Scientist: The target is a bacterial acyl carrier protein: MAENVEVEKEIVSIISEISGFEEEEITPDKNFFEDLEVDSIKAIEITVALEKKFKISVRDEDIPNITTIKQAVDLVNNLLNAKES

The starting nanobody, numbered sequentially, is: QVQLQESGGGLVQTGGSLRLSCKASGRFRNYVLDAWSRQAPGKQREFVASIFVSSGNTYYSGSVKGRFTVSRDNAKETVYLQMNDLKPEDSAVYYCAAYELIRESGGLEVISYWGRGTQVTVSS

Predicted starting complex, target first:
């Protein structure tokens, strides 16, 4: 719960590097594709960066579902919880 | 070695239609996405449409949404771009690309393969 802010900060950093937008422009409700110019290719690159940063394994079928910061945070938290649980 | 070959480009009048094909040859290790991009003279290459291999989810740029349809024939390893209601601003070289996501020991990597492009010219 409180750790969402830390996960979110790391995800925003990754998206900023890949999209070229400043971190302050990357808000939780922004859509990767419509608002941040994160096309499907960049979405795959973001996924690889998430896997490396958080030491998780994202299923290929889940990649299309990562279209907002919130969705990315939820996915990462779910995978981290599954790893511990 | 994966190689991609586009076909179906050509000259068409405003309001017309074209269907592009992209046939992949070779062997993929983990094929995840097909995408179409285009580049007009003096402009940066731009995303047009994509389709995820496993889910079939499709995405379109705002400029083509509602007019273009991407689809995939899994048996033939061929991707199509149906372009309807074409406009002069759609004139460009269209490229197909295929993407692999490799999760082998020692790292994660994205490998891309690109076709040579096919010219689409929409006359006014």
């Amino acid at each position: 719960m409180a750790e969402n802010v830390e996960v979110e900060k790391e995800i925003v950093s990754i998206i900023s590097e890949i999209s070229g937008f400043e971190e302050e422009e990357i808000t939780p409700d922004k859509n990767f594709f419509e608002d941040l110019e994160v096309d499907s290719i960049k979405a795959i690159e973001i996924t690889v960066a998430l896997e490396k940063k958080f030491k998780i394994s994202v299923r290929d079928e889940d990649i299309p579902n990562i279209t907002t910061i919130k969705q990315a945070v939820d996915l990462v938290n779910n995978l981290l919880n599954a790893k511990e649980s | 070695q994966v190689q991609l070959q586009e076909s179906g480009g050509g000259l068409v009048q405003t309001g017309g239609s074209l269907r592009l094909s992209c046939k992949a040859s070779g062997r993929f290790r983990n094929y995840v996405l097909d995408a179409w991009s285009r580049q007009a003279p003096g402009k940066q290459r731009e995303f047009v449409a994509s389709i995820f291999v496993s889910s079939g989810n499709t995405y379109y740029s705002g400029s083509v949404k509602g007019r273009f349809t991407v689809s995939r024939d899994n048996a033939k390893e061929t991707v199509y771009l149906q372009m309807n209601d074409l406009k002069p601003e759609d004139s460009a070289v269209y490229y197909c690309a295929a993407y692999e996501l490799i999760r082998e020991s020692g790292g994660l990597e994205v490998i891309s393969y690109w076709g040579r492009g096919t010219q689409v010219t929409v006359s006014s």

Colleague: All structures and binding outcomes here are computed, not measured.

Scientist: What does Asn30→Arg/Tyr99→Val do to the nanobody?

Colleague: It is predicted to be neutral. In CDR1, Arg30 replaces a hydrogen bond to target Asp60 with a salt bridge. In CDR3, Val99 contacts target Ile44 instead of Ile41, which the binder's Trp114 now covers. These exchanges bring no net gain, so the start remains the running best.

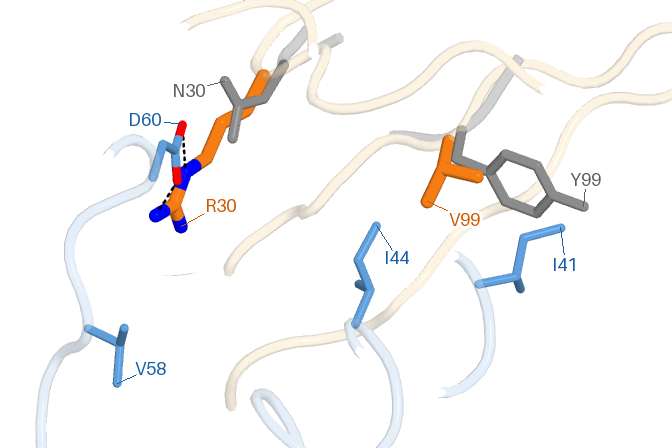
Asn30→Arg/Tyr99→Val near Ile41, Ile44 and Asp60, with old side chains gray, new ones orange and target residues blue. Here and below, any dashes link polar atoms that lie close in one sampled model; the description keeps to bonds found in a majority of the models.

Scientist: And Asn57→Ile/Val110→Asn?

Colleague: Neutral is again the prediction. In CDR2, Ile57 rests against target Pro64 as asparagine does, and CDR3's Asn110 keeps valine's contact with target Ile44. The binder's Phe52 slips off Ile44, apparently at little cost.

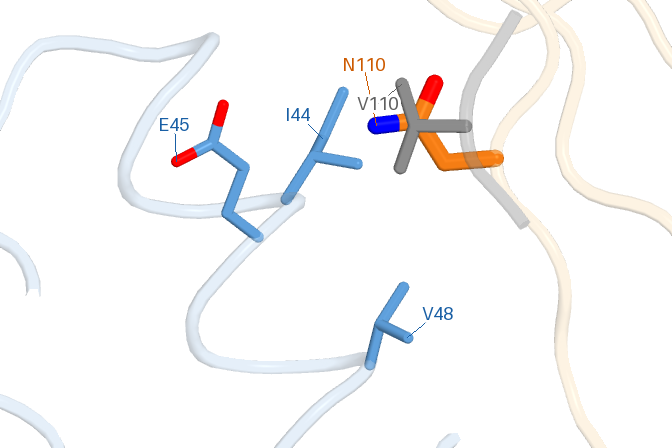
Val110→Asn beside target Ile44, Glu45 and Val48.

Scientist: What about Tyr99→Phe/Arg103→Gly?

Colleague: The pair is predicted to be neutral. Glycine gives up CDR3's salt bridges to target Glu51 and Asp60 and a hydrogen bond to the Val58 backbone. Perhaps new contacts compensate: Phe99 covers both target Ile41 and Ile44, and the binder's Ser105 hydrogen-bonds to target Ser57 and the Ile56 backbone.

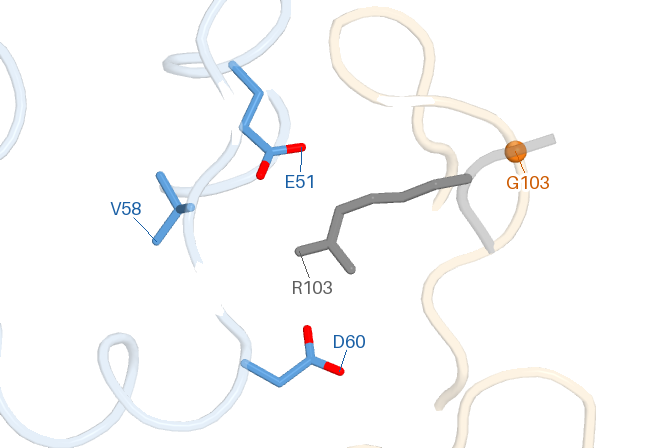
Arg103→Gly with target Glu51, Val58 and Asp60.

Scientist: How does Leu101→Tyr/Arg103→Met fare?

Colleague: It is predicted to be strongly deleterious, with no reliable binding arrangement. CDR3's Leu101 only grazes target Val48, Asp60 and Ile63. Since the previous mutant manages without Arg103, crowding by tyrosine is a plausible cause, though untested alone.

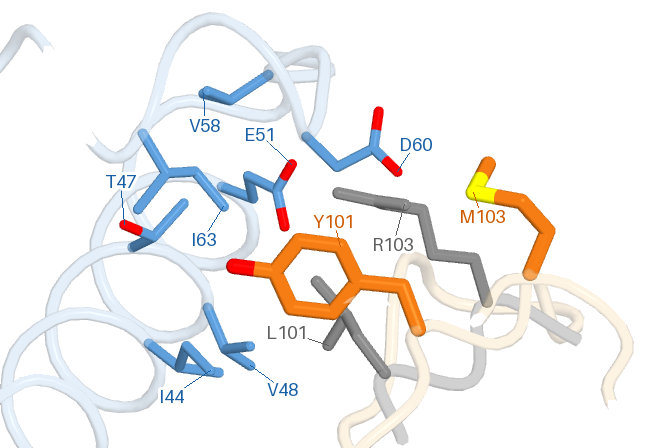
Leu101→Tyr/Arg103→Met near target Val48, Glu51, Asp60 and Ile63.

Scientist: Suppose we make Leu33→Gly/Phe52→Tyr?

Colleague: That is predicted to be deleterious, and the nanobody's placement becomes uncertain. CDR1's Leu33 normally covers target Ser40, Ile41 and Ile44, while CDR2's Phe52 meets Ser40, Ile44, Ile63 and Pro64. Glycine could leave a cavity, and tyrosine could bury a hydroxyl in this largely nonpolar patch.

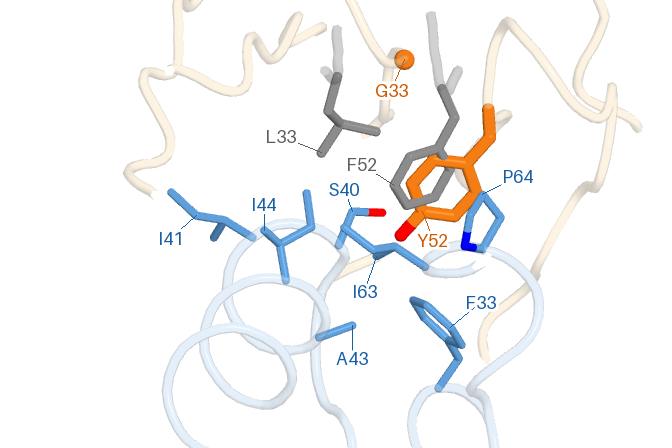
Leu33→Gly/Phe52→Tyr around target Ser40, Ile41, Ile44, Ile63 and Pro64.

Scientist: What happens with Ser50→Pro/Tyr59→Phe/Arg103→Ser?

Colleague: Together they are predicted to be severely deleterious. No dependable complex emerges. The edits remove the hydroxyls through which CDR2's Ser50 bonds to target Ser40 and Tyr59 to the target's Pro64 backbone, along with Arg103's salt bridges. Their shares cannot be separated here.

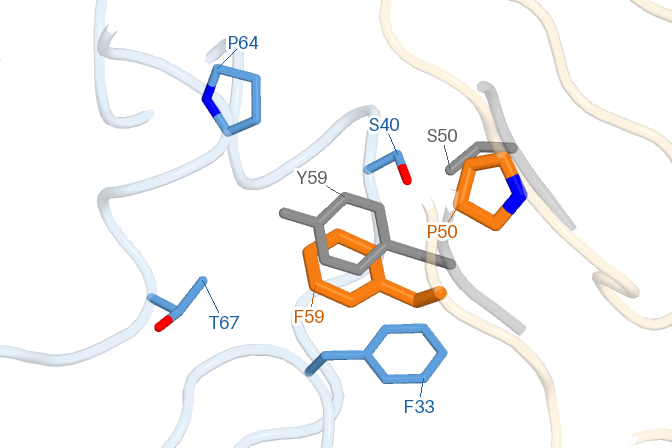
Ser50→Pro/Tyr59→Phe near target Phe33, Ser40, Pro64 and Thr67.

Scientist: And Asn30→Glu/Val110→Ile?

Colleague: This mutant is predicted to be neutral. Glu30 swaps a hydrogen bond for a like charge near target Asp60. The larger Ile110 extends from target Ile44 to Glu45 and Val48, while the binder's Phe52 loses Ile44. Gains and losses may cancel.

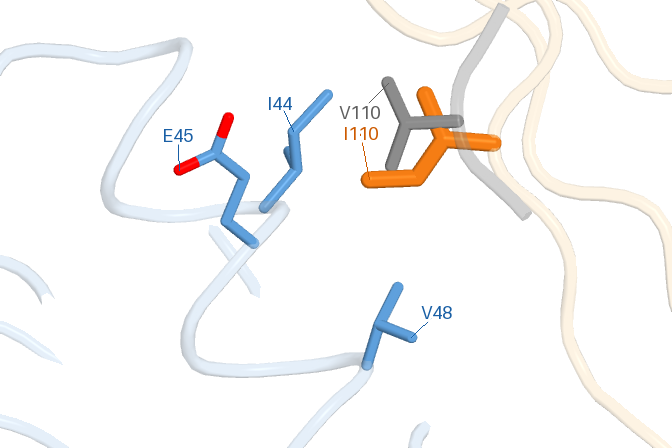
Val110→Ile against target Ile44, Glu45 and Val48.

Scientist: What comes of Leu33→Ser/Ala35→Met?

Colleague: These CDR1 edits are predicted to be deleterious, leaving the binding mode unresolved. Serine probably cannot replace leucine's nonpolar cover over target Ile41 and Ile44. Ala35 only brushes Ile41, and methionine may be too long for that space.

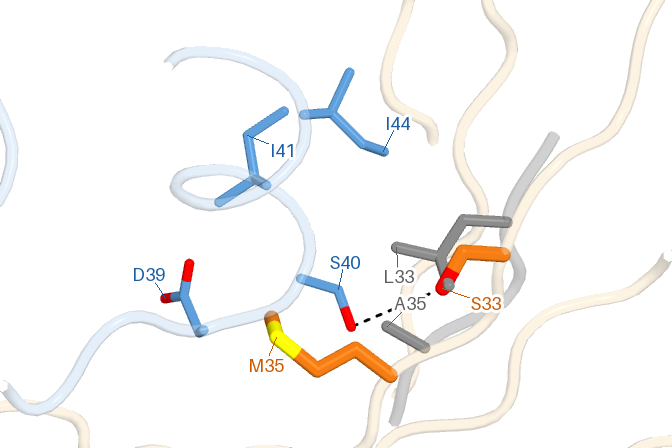
Leu33→Ser/Ala35→Met near target Ser40, Ile41 and Ile44.

Scientist: How about Asn57→Ile/Arg103→Tyr/Leu108→Thr?

Colleague: The combination is predicted to be neutral. Ile57 stays on target Pro64, and Tyr103 replaces the salt bridges with a hydrogen bond to target Asp60. CDR3's Leu108 lies across target Val48, Glu51 and Lys52; threonine keeps Val48 and hydrogen-bonds to Glu51. Uncharged donors seem adequate for these acidic residues.

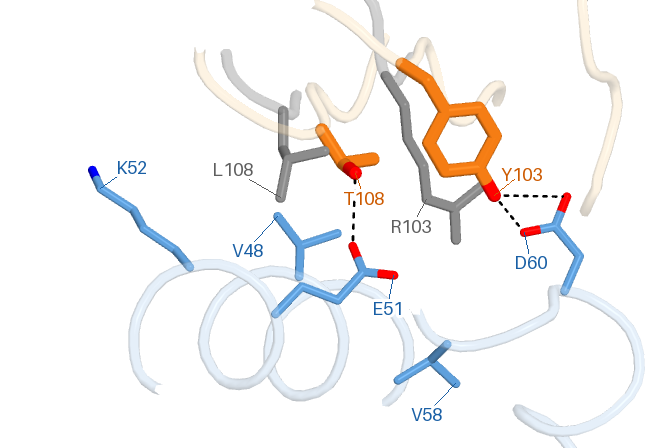
Arg103→Tyr/Leu108→Thr with target Val48, Glu51, Lys52 and Asp60.

Scientist: What does Tyr99→Val/Ser105→Gly give?

Colleague: It is predicted to be beneficial, and becomes the running best. Val99 keeps target Ile41 and the binder's Trp114 joins it, perhaps using room freed by tyrosine. Position 105 in CDR3 has no lasting target contact either way. Val99 also recruits Trp114 in the neutral mutant with Arg30, so that contact alone does not explain the gain.

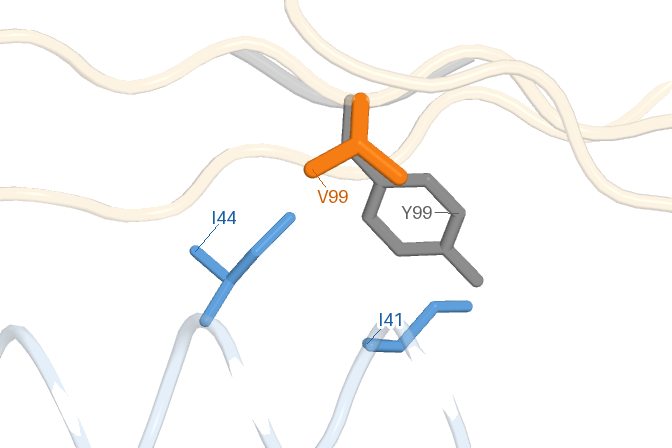
Tyr99→Val beside target Ile41 and Ile44.

Scientist: On that background, what about Arg103→Pro/Leu108→Ile?

Colleague: The change is predicted to be deleterious. Pro103 forfeits arginine's bonds to target Glu51, Asp60 and Val58. Ile108 keeps target Val48 and makes a backbone hydrogen bond to Lys52, but covers less than leucine. Glycine and tyrosine are tolerated at 103 in other combinations, so proline's rigidity may matter.

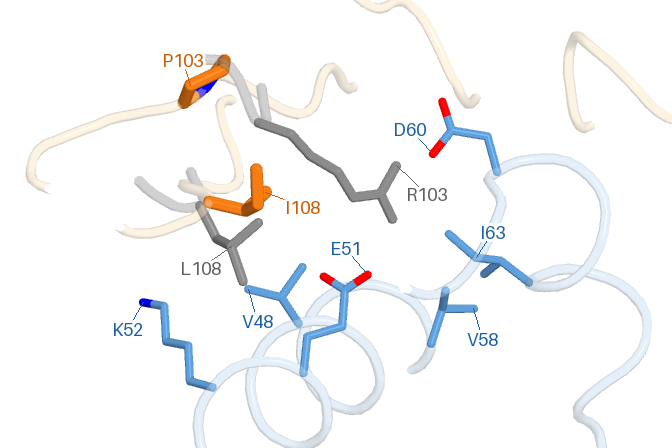
Arg103→Pro/Leu108→Ile near target Val48, Glu51, Lys52 and Asp60.

Scientist: And Leu33→Tyr/Ser50→Asn?

Colleague: They are predicted to be highly deleterious, with no trustworthy fit to the target. Both enlarge side chains that meet target Ser40, so crowding could spoil Ser50's hydrogen bond and Leu33's seat on target Ile41 and Ile44.

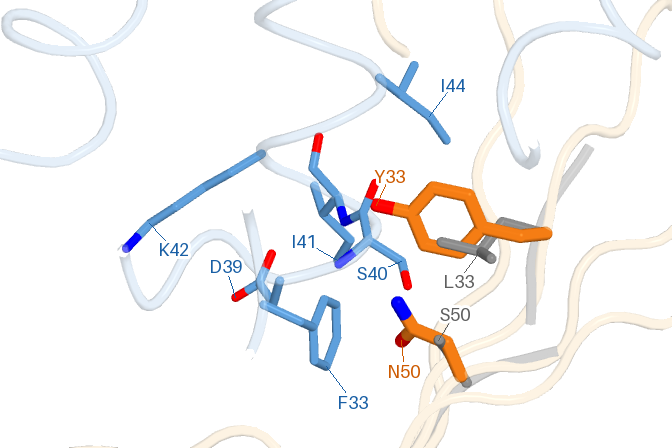
Leu33→Tyr/Ser50→Asn laid onto the earlier design's pose, near target Ser40, Ile41 and Ile44.

Scientist: What follows from Asn57→Ile/Gly107→Asn?

Colleague: This pair is predicted to be beneficial and joins the running best. Ile57 offers target Pro64 a more nonpolar partner, while CDR3's position 107 makes no persistent contact before or after. Earlier mutants containing Ile57 are neutral, so the contacts leave the gain unexplained.

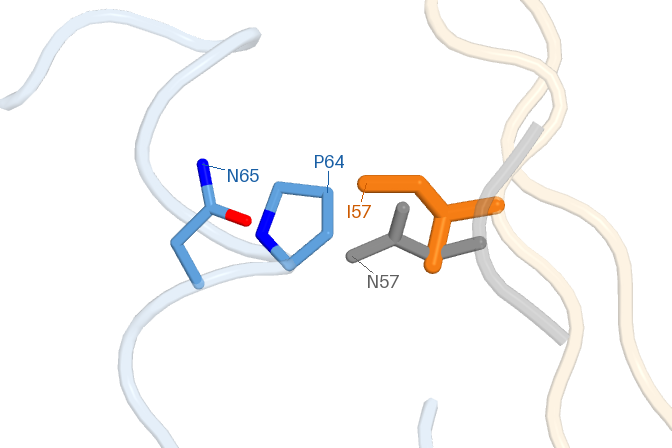
Asn57→Ile beside target Pro64 and Asn65.

Scientist: What about Ser50→Pro/Tyr59→Phe with Arg103 retained?

Colleague: It is predicted to be strongly deleterious. Pro50 still touches target Ser40 but cannot donate a hydrogen bond. Phe59 keeps tyrosine's contact with target Phe33 and lies against Pro64 and Thr67, without bonding to the Pro64 backbone. The lost bonds may be responsible, or proline may distort the binder's strand.

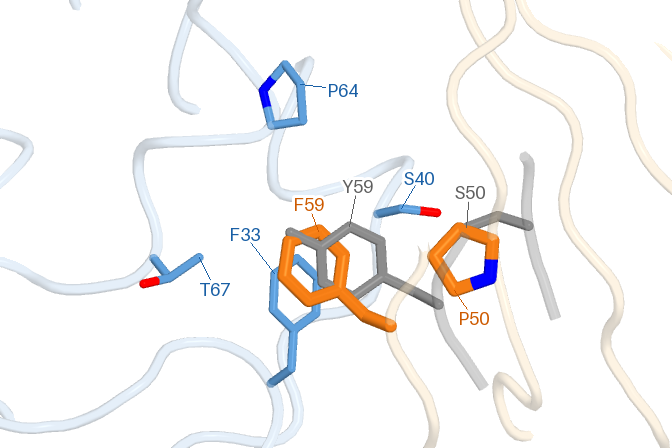
Ser50→Pro/Tyr59→Phe against target Phe33, Ser40, Pro64 and Thr67.

Scientist: How does Tyr59→Asn/Val110→Ser/Ser112→Gln compare?

Colleague: It is predicted to be neutral. Asn59 trades target Phe33 and Pro64 for a hydrogen bond to Ser40. Ser110 only skims target Ile44, Glu45 and Val48, which valine covers in the running best. Possibly compensating, CDR3's Gln112 firms up serine's faint contact with target Ile41 and bonds to Glu45, while Val99 gains Ile44.

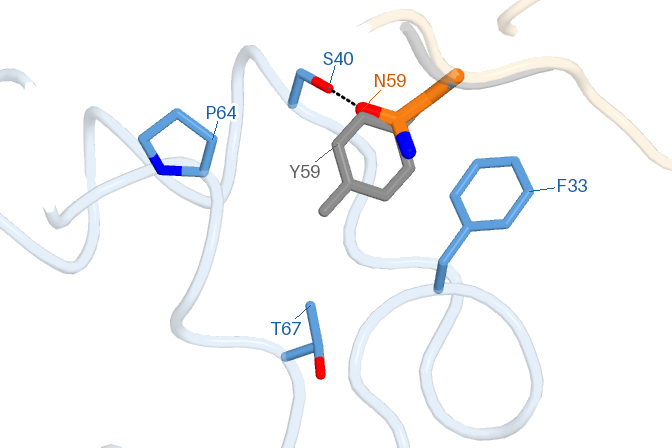
Tyr59→Asn near target Phe33, Ser40, Pro64 and Thr67.

Scientist: And Phe52→Ala/Arg103→Ser?

Colleague: That mutant is predicted to be severely deleterious. Ala52 retains target Pro64 but abandons Ser40, Ile44 and Ile63, and Ser103 loses arginine's bonds. The binder's Leu33, Ile57 and Leu108 also shed contacts, and new ones, including a salt bridge from binder Lys65 to target Glu34, do not rescue it. Since Arg103 is sometimes replaceable, the missing ring is the likelier cause.

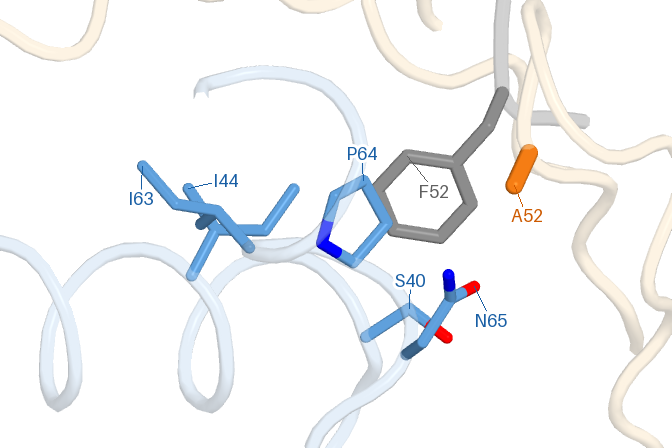
Phe52→Ala with target Ser40, Ile44, Ile63 and Pro64.

Scientist: What does Ser55→Thr/Leu108→Thr/Val110→Asn do?

Colleague: The set is predicted to be beneficial and becomes the running best. CDR2's Thr55 settles against target Glu61 and Pro64, where serine only grazes Pro64. Thr108 gives up target Lys52 but keeps Val48 and hydrogen-bonds to Glu51. Asn110 holds target Ile44 and Val48 while losing Glu45, and Val99 shifts from Ile41 to Ile44. Threonine's methyl and hydroxyl plausibly suit these mixed nonpolar and acidic surfaces, though no edit is isolated.

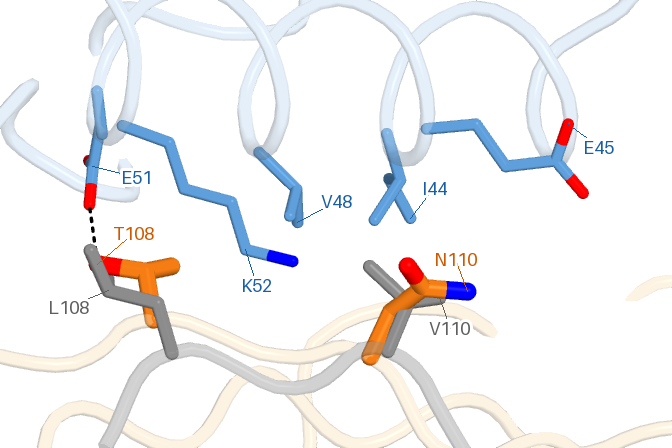
Leu108→Thr/Val110→Asn along target Ile44, Glu45, Val48, Glu51 and Lys52.

Scientist: And Tyr59→Lys/Ser112→Glu?

Colleague: This is predicted to be neutral, so it is not kept. Lys59 loses target Phe33 and the Pro64 backbone bond, and Glu112 sits near the like-charged target Glu45. The binder's Phe52 and Asn110 leave target Ile44, while its Val32 gains Asp60. The contacts do not explain this tolerance, but Tyr59 again looks replaceable, casting suspicion on Pro50 in the earlier mutants.

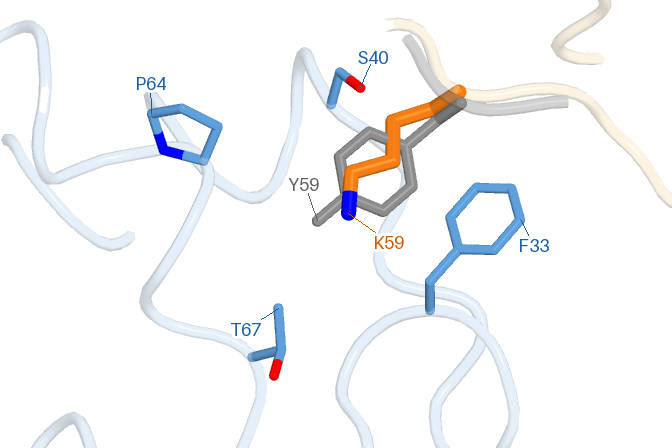
Tyr59→Lys near target Phe33, Ser40, Pro64 and Thr67.

Scientist: Which design is best overall?

Colleague: The one carrying Ser55→Thr/Asn57→Ile/Tyr99→Val/Ser105→Gly/Gly107→Asn/Leu108→Thr/Val110→Asn. It is predicted to be far better than the start, with moderate confidence in its interface.

Its sequence is: QVQLQESGGGLVQTGGSLRLSCKASGRFRNYVLDAWSRQAPGKQREFVASIFVSTGITYYSGSVKGRFTVSRDNAKETVYLQMNDLKPEDSAVYYCAAVELIREGGNTENISYWGRGTQVTVSS

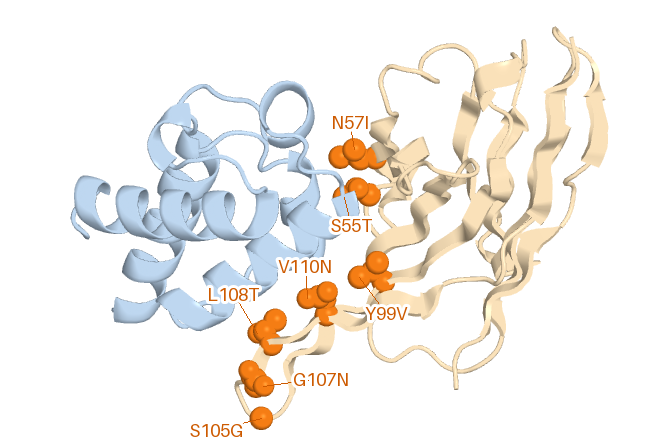
The final complex, with the target pale blue, the binder pale orange and side chains that differ from the start as orange spheres.

Scientist: So what does this target want from a binder?

Colleague: The predictions favor close nonpolar cover over target Ile41, Ile44, Ile63 and Pro64, with a small hydrogen-bonding partner for Ser40. On the binder, that means leucine at 33, phenylalanine at 52 and serine at 50. Every mutant changing one of these is predicted to be deleterious, although always alongside other edits. The framework's Phe47 covers target Phe33 and Asp39 but is never varied.

Around that core, the favored combination has Val99 and Trp114 on target Ile44 and Ile41, Thr55 and Ile57 on Pro64, and Thr108 and Asn110 along Val48, plus Gly105 and Asn107 for reasons the contacts do not reveal. Target Glu51 and Asp60 accept hydrogen-bond donors such as the binder's Thr108, Asn30 and Arg103, and a positive charge appears optional. Binder positions 30, 59, 110 and 112 tolerate varied side chains.

The predictions argue against shrinking or enlarging the binder's residues at 33 and 52, enlarging 50, or placing proline at 50 or 103. More tentatively, they disfavor extra bulk at 35 and 101.